# Swaps in an antibody Fv against yeast glutaredoxin-5

The target is the glutaredoxin domain of mitochondrial monothiol glutaredoxin-5 from Saccharomyces cerevisiae.

Target sequence: RKAIEDAIESAPVVLFMKGTPEFPKCGFSRATIGLLGNQGVDPAKFAAYNVLEDPELREGIKEFSEWPTIPQLYVNKEFIGGCDVITSMARSGELADLLEEAQALV

Starting Fv, numbered sequentially along each chain: VH: QVQLVQSGAEVKKPGSSVKVSCKASGGNFSLRSLSWVRQAPGQGLEYLGYIYPAIGLARYNQKFKGRVTITADKSTSTAYMELSSLRSEDTAVYYCARNGDYENDIGDFAYWGQGTMVTVSS VL: DVVMTQSPLSLPVTLGQPASISCRSSQSILNAQGNIWLYWFQQRPGQSPRRLIYKVSNRDSGVPDRFSGSGSGTDFTLKISRVEAEDVGVYYCMQQRLSSRTFGQGTKLEIK

None of these binders has been made or assayed, so all structures and binding effects are predictions.

## Round 1: light alanine 32 to valine, light glutamine 96 to lysine

Light Ala32 rests against target Leu105, and light Gln96 hydrogen-bonds to the backbone of target Ser92. The swaps leave predicted binding about level, so the starting design remains the current lead.

Val32 adds contact with target Glu100, while Lys96 keeps the backbone bond without forming a salt bridge. Heavy Tyr52 loses its hold on target Glu94, possibly offsetting any gain.

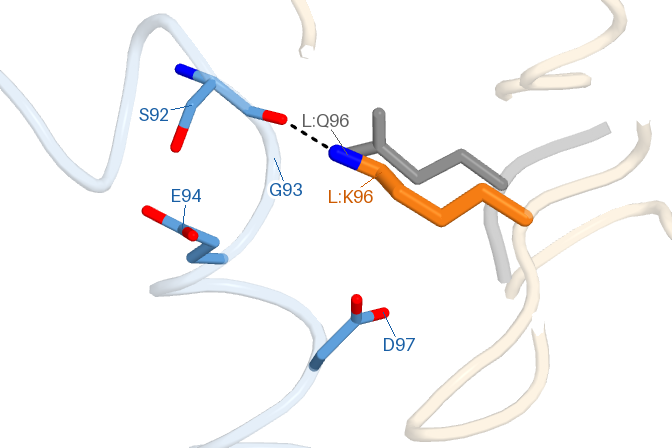
Light glutamine 96 to lysine, with the old side chain gray, the new one orange, and target Ser92, Gly93, Glu94 and Asp97 blue. The close-ups each come from a single predicted structure, whose polar contacts are dashed; the discussion ignores those that don't recur across predictions.

## Round 2: heavy tyrosine 52 to phenylalanine, light leucine 98 to arginine

Heavy Tyr52 hydrogen-bonds to target Ser88, Glu94 and the Met89 backbone. Light Leu98 touches target Glu100 and bonds through its backbone to Asp97. Little change in binding is expected, and neither swap is kept.

Lacking the hydroxyl, Phe52 only packs against target Val85, Ser88 and Met89. Arg98 adds a salt bridge to Glu100, but two others disappear elsewhere, so gains and losses may cancel.

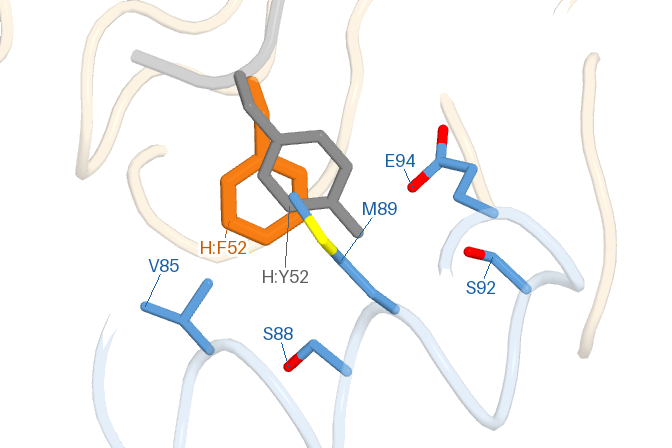
Heavy tyrosine 52 to phenylalanine, among target Val85, Ser88, Met89 and Glu94.

## Round 3: heavy tyrosine 52 to leucine, light alanine 32 to tyrosine, light glutamine 33 to asparagine, light tryptophan 37 to serine

Heavy Tyr52 and light Ala32 start with the same partners as before. Light Gln33 contacts target Gln39 and Ala96, and light Trp37 covers target Ser92 and Gly93. The set is predicted to impair binding severely and is dropped.

No reliable pose emerges. Removing two aromatic contacts may cost too much surface, though no single swap can be blamed.

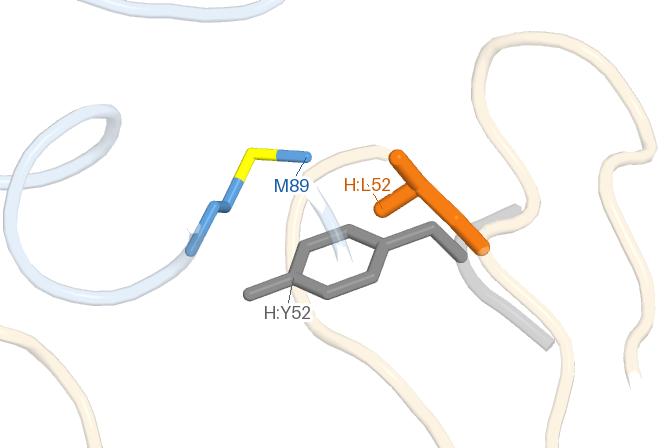
Heavy tyrosine 52 to leucine near target Met89, with the old binder laid onto the new pose.

## Round 4: heavy arginine 32 to glycine, heavy leucine 57 to phenylalanine

Heavy Arg32 only grazes target Ser88, while heavy Leu57 lies against target Leu98. This pair is predicted to improve binding and becomes the current lead.

Gly32 stays marginal, while Phe57 reaches target Glu78 as well as Leu98, and heavy Ile55 gains target Trp67. The ring may better fill the space between the target's strand and helix, but removing the arginine could also contribute.

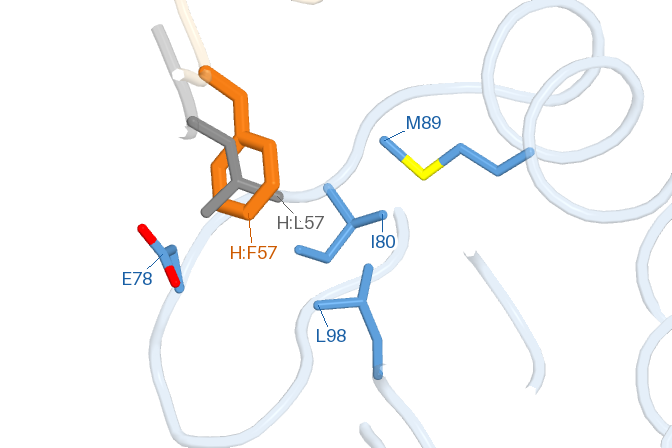
Heavy leucine 57 to phenylalanine, beside target Glu78, Ile80, Met89 and Leu98.

## Round 5: heavy tyrosine 102 to aspartate, heavy aspartate 105 to tryptophan

In the current lead, the backbone of heavy Tyr102 bonds to target Arg91, which heavy Asp105 merely brushes. The swaps are expected to help slightly, and both carry forward.

Asp102 keeps the backbone bond and Trp105 hardly meets Arg91, so the contacts do not explain the gain.

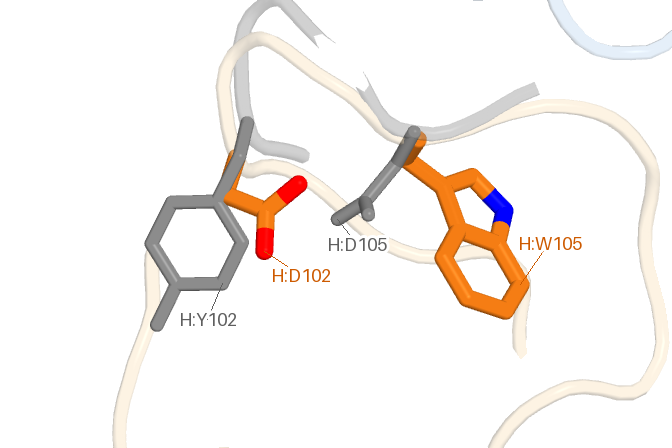
Heavy aspartate 105 to tryptophan and heavy tyrosine 102 to aspartate, with no target residue near enough to draw.

## Round 6: light alanine 32 to valine, light glutamine 33 to asparagine

Light Ala32 now touches target Glu100 and bonds to it through its backbone. Light Gln33 bonds to the backbone of target Gln39 and packs against Gln39 and Ala96. Binding is predicted to suffer slightly, so the current lead stands.

Val32 touches target Glu100 and Leu105 but loses the bond. Asn33 still hydrogen-bonds to Gln39 but gives up the packing, probably because it is one carbon shorter.

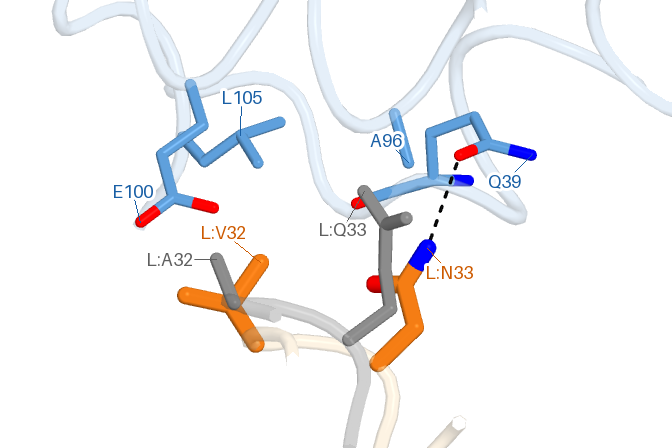
Light glutamine 33 to asparagine and light alanine 32 to valine, with target Gln39, Ala96, Glu100 and Leu105.

## Round 7: heavy asparagine 104 to arginine, light glutamine 33 to asparagine

Heavy Asn104 scarcely reaches target Arg91, and light Gln33 spans target Gln39 and Ala96. Together the swaps are expected to hurt a little and are set aside.

Arg104 finds no lasting partner, and Asn33 again bonds to Gln39 without packing. The repeat suggests that glutamine's length matters.

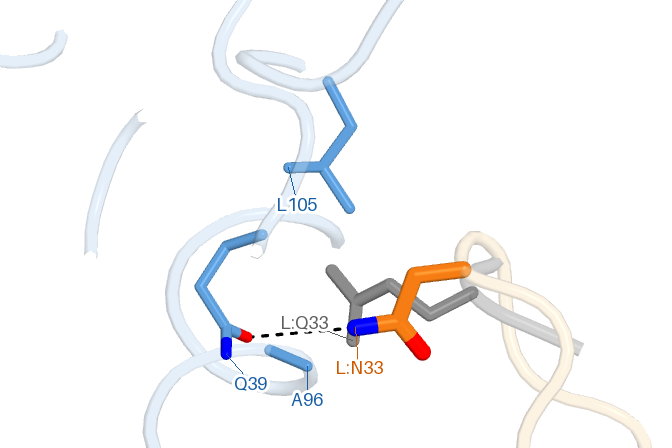
Light glutamine 33 to asparagine, near target Gln39, Ala96 and Leu105.

## Round 8: heavy phenylalanine 57 to leucine, heavy aspartate 102 to tyrosine

Both swaps restore starting residues. Heavy Phe57 currently sits against target Ile80 and Leu98, and the heavy Asp102 backbone bonds to target Arg91. Predicted binding hardly moves, and the current lead stays.

Leu57 makes only glancing contacts and Tyr102 no steady ones, while light Arg101 gains a salt bridge to target Asp97. Either that compensates, or Phe57 and Asp102 matter little.

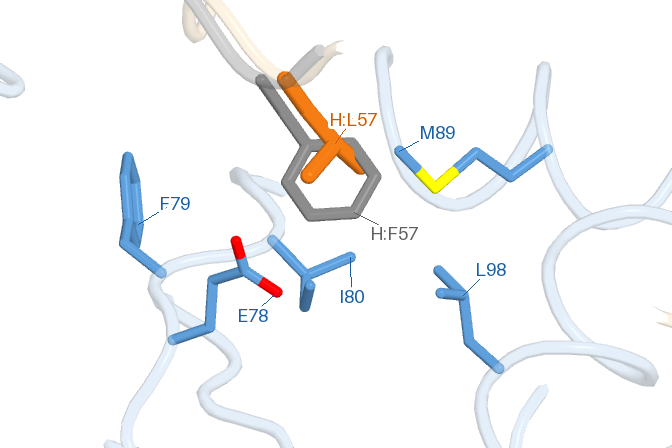
Heavy phenylalanine 57 to leucine, with target Glu78, Ile80, Met89 and Leu98.

## Round 9: light glutamine 33 to asparagine, light leucine 98 to arginine

Light Gln33 holds target Gln39 and Ala96, and light Leu98 lies across target Asp97, Glu100 and Glu101. The combination is predicted to impair binding and is not kept.

Asn33 retains Gln39 but loses Ala96. Arg98 trades its packing for a salt bridge to Glu100, which light Ala32 releases. The charge pair apparently cannot cover these losses.

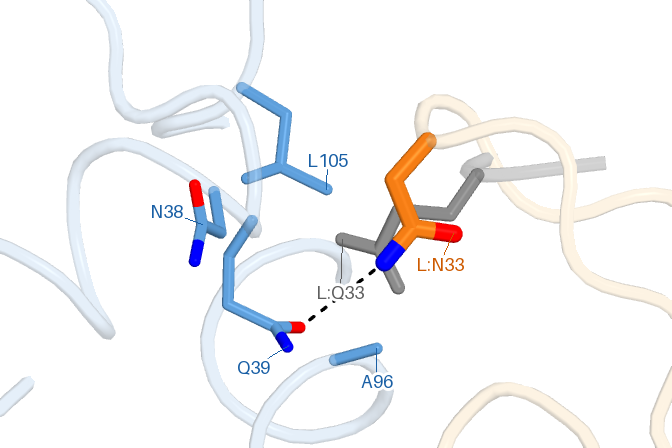
Light glutamine 33 to asparagine, beside target Asn38, Gln39, Ala96 and Leu105.

## Round 10: heavy tyrosine 50 to histidine, heavy isoleucine 55 to phenylalanine, heavy aspartate 102 to tryptophan, light serine 99 to arginine

Heavy Tyr50 touches target Glu94, and heavy Ile55 nestles against target Trp67, Phe79 and Ile80. The backbones of heavy Asp102 and light Ser99 bond to target Arg91 and Glu101, respectively. These swaps are expected to hurt, leaving the current lead in place.

His50 bonds to Glu94 and Arg99 pairs with Glu101, but Trp102 loses its bond. Phe55 shifts toward target Gly81, Val85 and Met89, and leaving the aromatic Trp67 and Phe79 is one plausible cost.

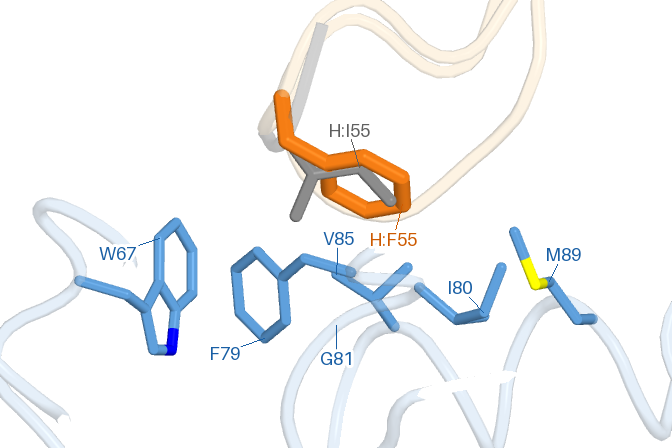
Heavy isoleucine 55 to phenylalanine, among target Trp67, Phe79, Ile80, Val85 and Met89.

## Round 11: heavy glutamate 103 to glutamine, light tyrosine 39 to methionine

Heavy Glu103 bonds through its backbone to target Arg91, and light Tyr39 just grazes target Ser92. A large loss of binding is predicted, and both swaps are discarded.

Gln103 still bonds to Arg91, Met39 has no steady target contact, and heavy Arg59 loses its salt bridge to target Glu78. The local contacts hardly explain so large an effect. The charge near Arg91 may matter, or Tyr39 may support the binding loops.

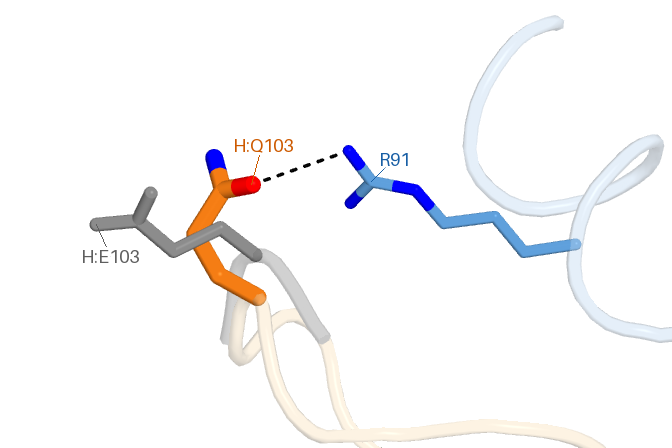
Heavy glutamate 103 to glutamine, next to target Arg91.

## Round 12: heavy asparagine 28 to serine, light leucine 30 to valine, light glutamine 96 to lysine, light leucine 98 to arginine

Heavy Asn28 and light Leu30 have no lasting target contacts. Light Gln96 bonds to the target Ser92 backbone, and light Leu98 covers target Asp97, Glu100 and Glu101. The set is predicted to improve binding and becomes the current lead.

Ser28 and Val30 remain uninvolved. Lys96 bonds to the target Gly93 backbone and forms salt bridges with Glu94 and Asp97, while Arg98 pairs with Glu100. Matching this acidic helix with positive charge is the likely reason. However, neither basic swap brought a predicted gain in earlier combinations, so context seems to matter.

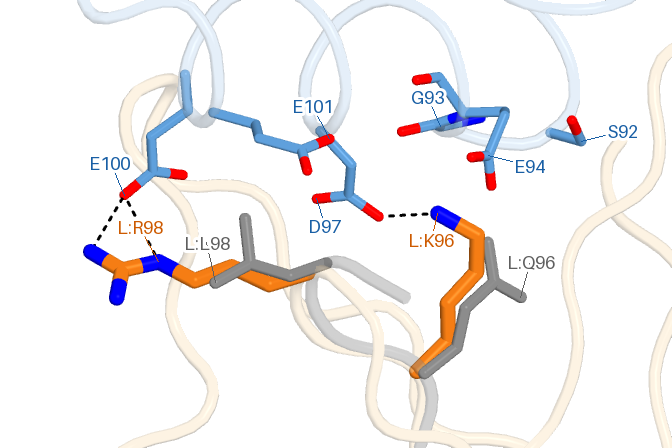
Light glutamine 96 to lysine and light leucine 98 to arginine, facing target Gly93, Glu94, Asp97 and Glu100.

## Round 13: heavy phenylalanine 57 to valine, heavy glutamate 103 to tryptophan

Heavy Phe57 contacts target Glu78, Ile80 and Leu98, and the heavy Glu103 backbone bonds to target Arg91. The pair is expected to hurt badly and is dropped.

The complex is too uncertain to read contacts from. Valine may be too short, but leucine was tolerated there and both replacements of Glu103 accompany large losses, which casts suspicion on position 103.

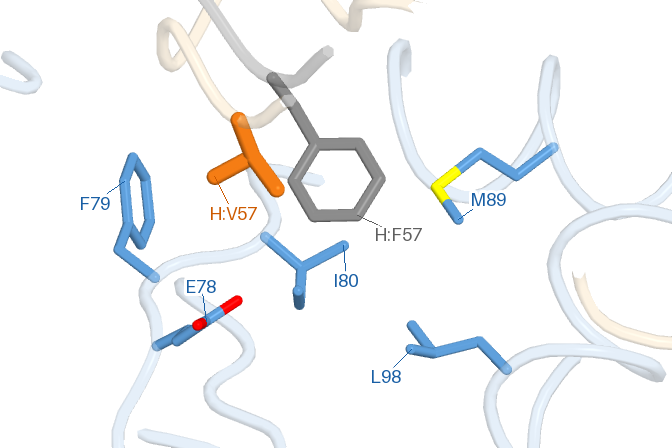
Heavy phenylalanine 57 to valine, near target Glu78, Ile80, Met89 and Leu98.

## Round 14: heavy tyrosine 52 to phenylalanine, light lysine 96 to arginine

Heavy Tyr52 now rests on target Met89 and hydrogen-bonds to Ser92, while light Lys96 bridges target Glu94 and Asp97. These swaps are predicted to impair binding sharply, and the current lead is retained.

The binder cannot be placed with confidence. Phe52 was tolerated in round 2, so arginine's bulkier tip may fit poorly, although the tyrosine hydroxyl could matter more in this setting.

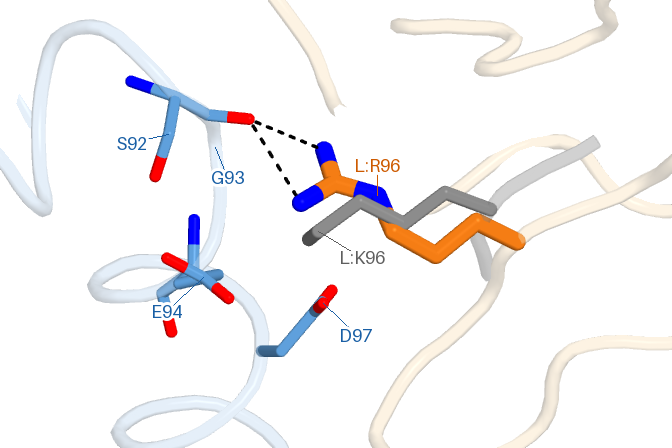
Light lysine 96 to arginine, with target Ser92, Gly93, Glu94 and Asp97.

## Round 15: heavy tryptophan 105 to aspartate, light arginine 98 to leucine

Heavy Trp105 now lies against target Ser88 and Arg91, and light Arg98 pairs with target Glu100. Reverting both is expected to make little difference, so the current lead holds.

Asp105 only brushes Arg91, but heavy Asp101 and Ile106 pick up contacts with it. Leu98 regains packing on target Asp97 and Glu101. Both positions appear to have workable alternatives.

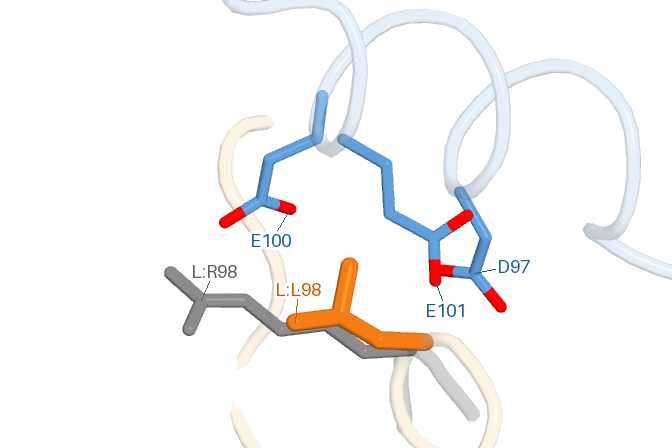
Light arginine 98 to leucine, beside target Asp97, Glu100 and Glu101.

## Round 16: heavy glycine 32 to asparagine, heavy tryptophan 105 to glutamine, light glutamine 33 to leucine, light tryptophan 37 to asparagine

Heavy Gly32 skims target Ser88, and heavy Trp105 meets target Ser88 and Arg91. Light Gln33 holds target Gln39 and Ala96, and light Trp37 covers target Arg91 through Gly93. Predicted binding falls steeply, and none of the swaps is kept.

No trustworthy pose results. Losing Trp37 is a plausible cause, as in round 3, but both rounds also replace Gln33 and other residues.

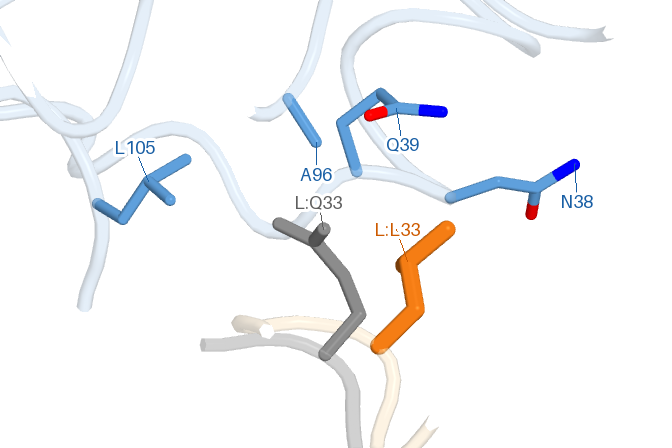
Light glutamine 33 to leucine, near target Asn38, Gln39, Ala96 and Leu105.

## The resulting design

The round 12 design is the best overall, carrying the swaps of rounds 4, 5 and 12. It is predicted to bind far better than the start, with a confidently modelled interface.

Final sequence: VH: QVQLVQSGAEVKKPGSSVKVSCKASGGSFSLGSLSWVRQAPGQGLEYLGYIYPAIGFARYNQKFKGRVTITADKSTSTAYMELSSLRSEDTAVYYCARNGDDENWIGDFAYWGQGTMVTVSS VL: DVVMTQSPLSLPVTLGQPASISCRSSQSIVNAQGNIWLYWFQQRPGQSPRRLIYKVSNRDSGVPDRFSGSGSGTDFTLKISRVEAEDVGVYYCMQKRRSSRTFGQGTKLEIK

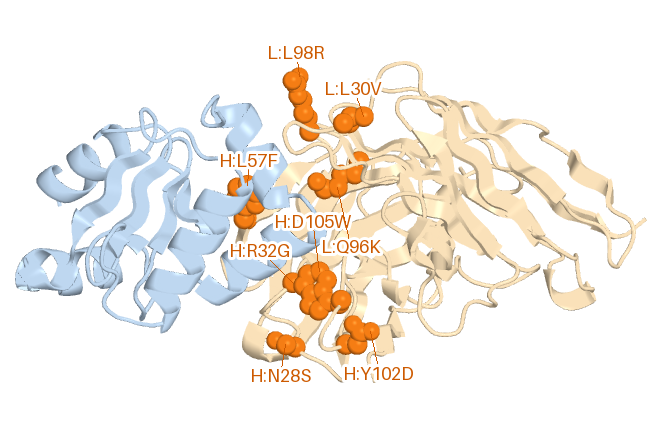
The final complex, with the target pale blue, the binder pale orange, and side chains that differ from the start as orange spheres.

## What this target wants from a binder

The predictions favor positive charge facing the target's acidic residues. Light Lys96 pairs with target Glu94 and Asp97, light Arg101 with Glu94, light Arg97 and Arg98 with Glu100, and heavy Arg59 with Glu78 and Glu101.

They also favor hydrophobic packing, with heavy Ile55 against target Trp67, Phe79 and Ile80, an aromatic at heavy 52 against target Met89, and light Trp37 over target Arg91 through Gly93. Target Arg91 takes backbone hydrogen bonds from the third heavy loop, and light Gln33 has the length to reach both target Gln39 and Ala96. Leucine appears acceptable at heavy 57 and light 98.

The predictions argue against shortening light Gln33, putting small polar residues at light 37, or replacing heavy Glu103. Phenylalanine at heavy 55 and arginine at light 96 also look risky. Every swap was made alongside others, so each of these preferences is an inference.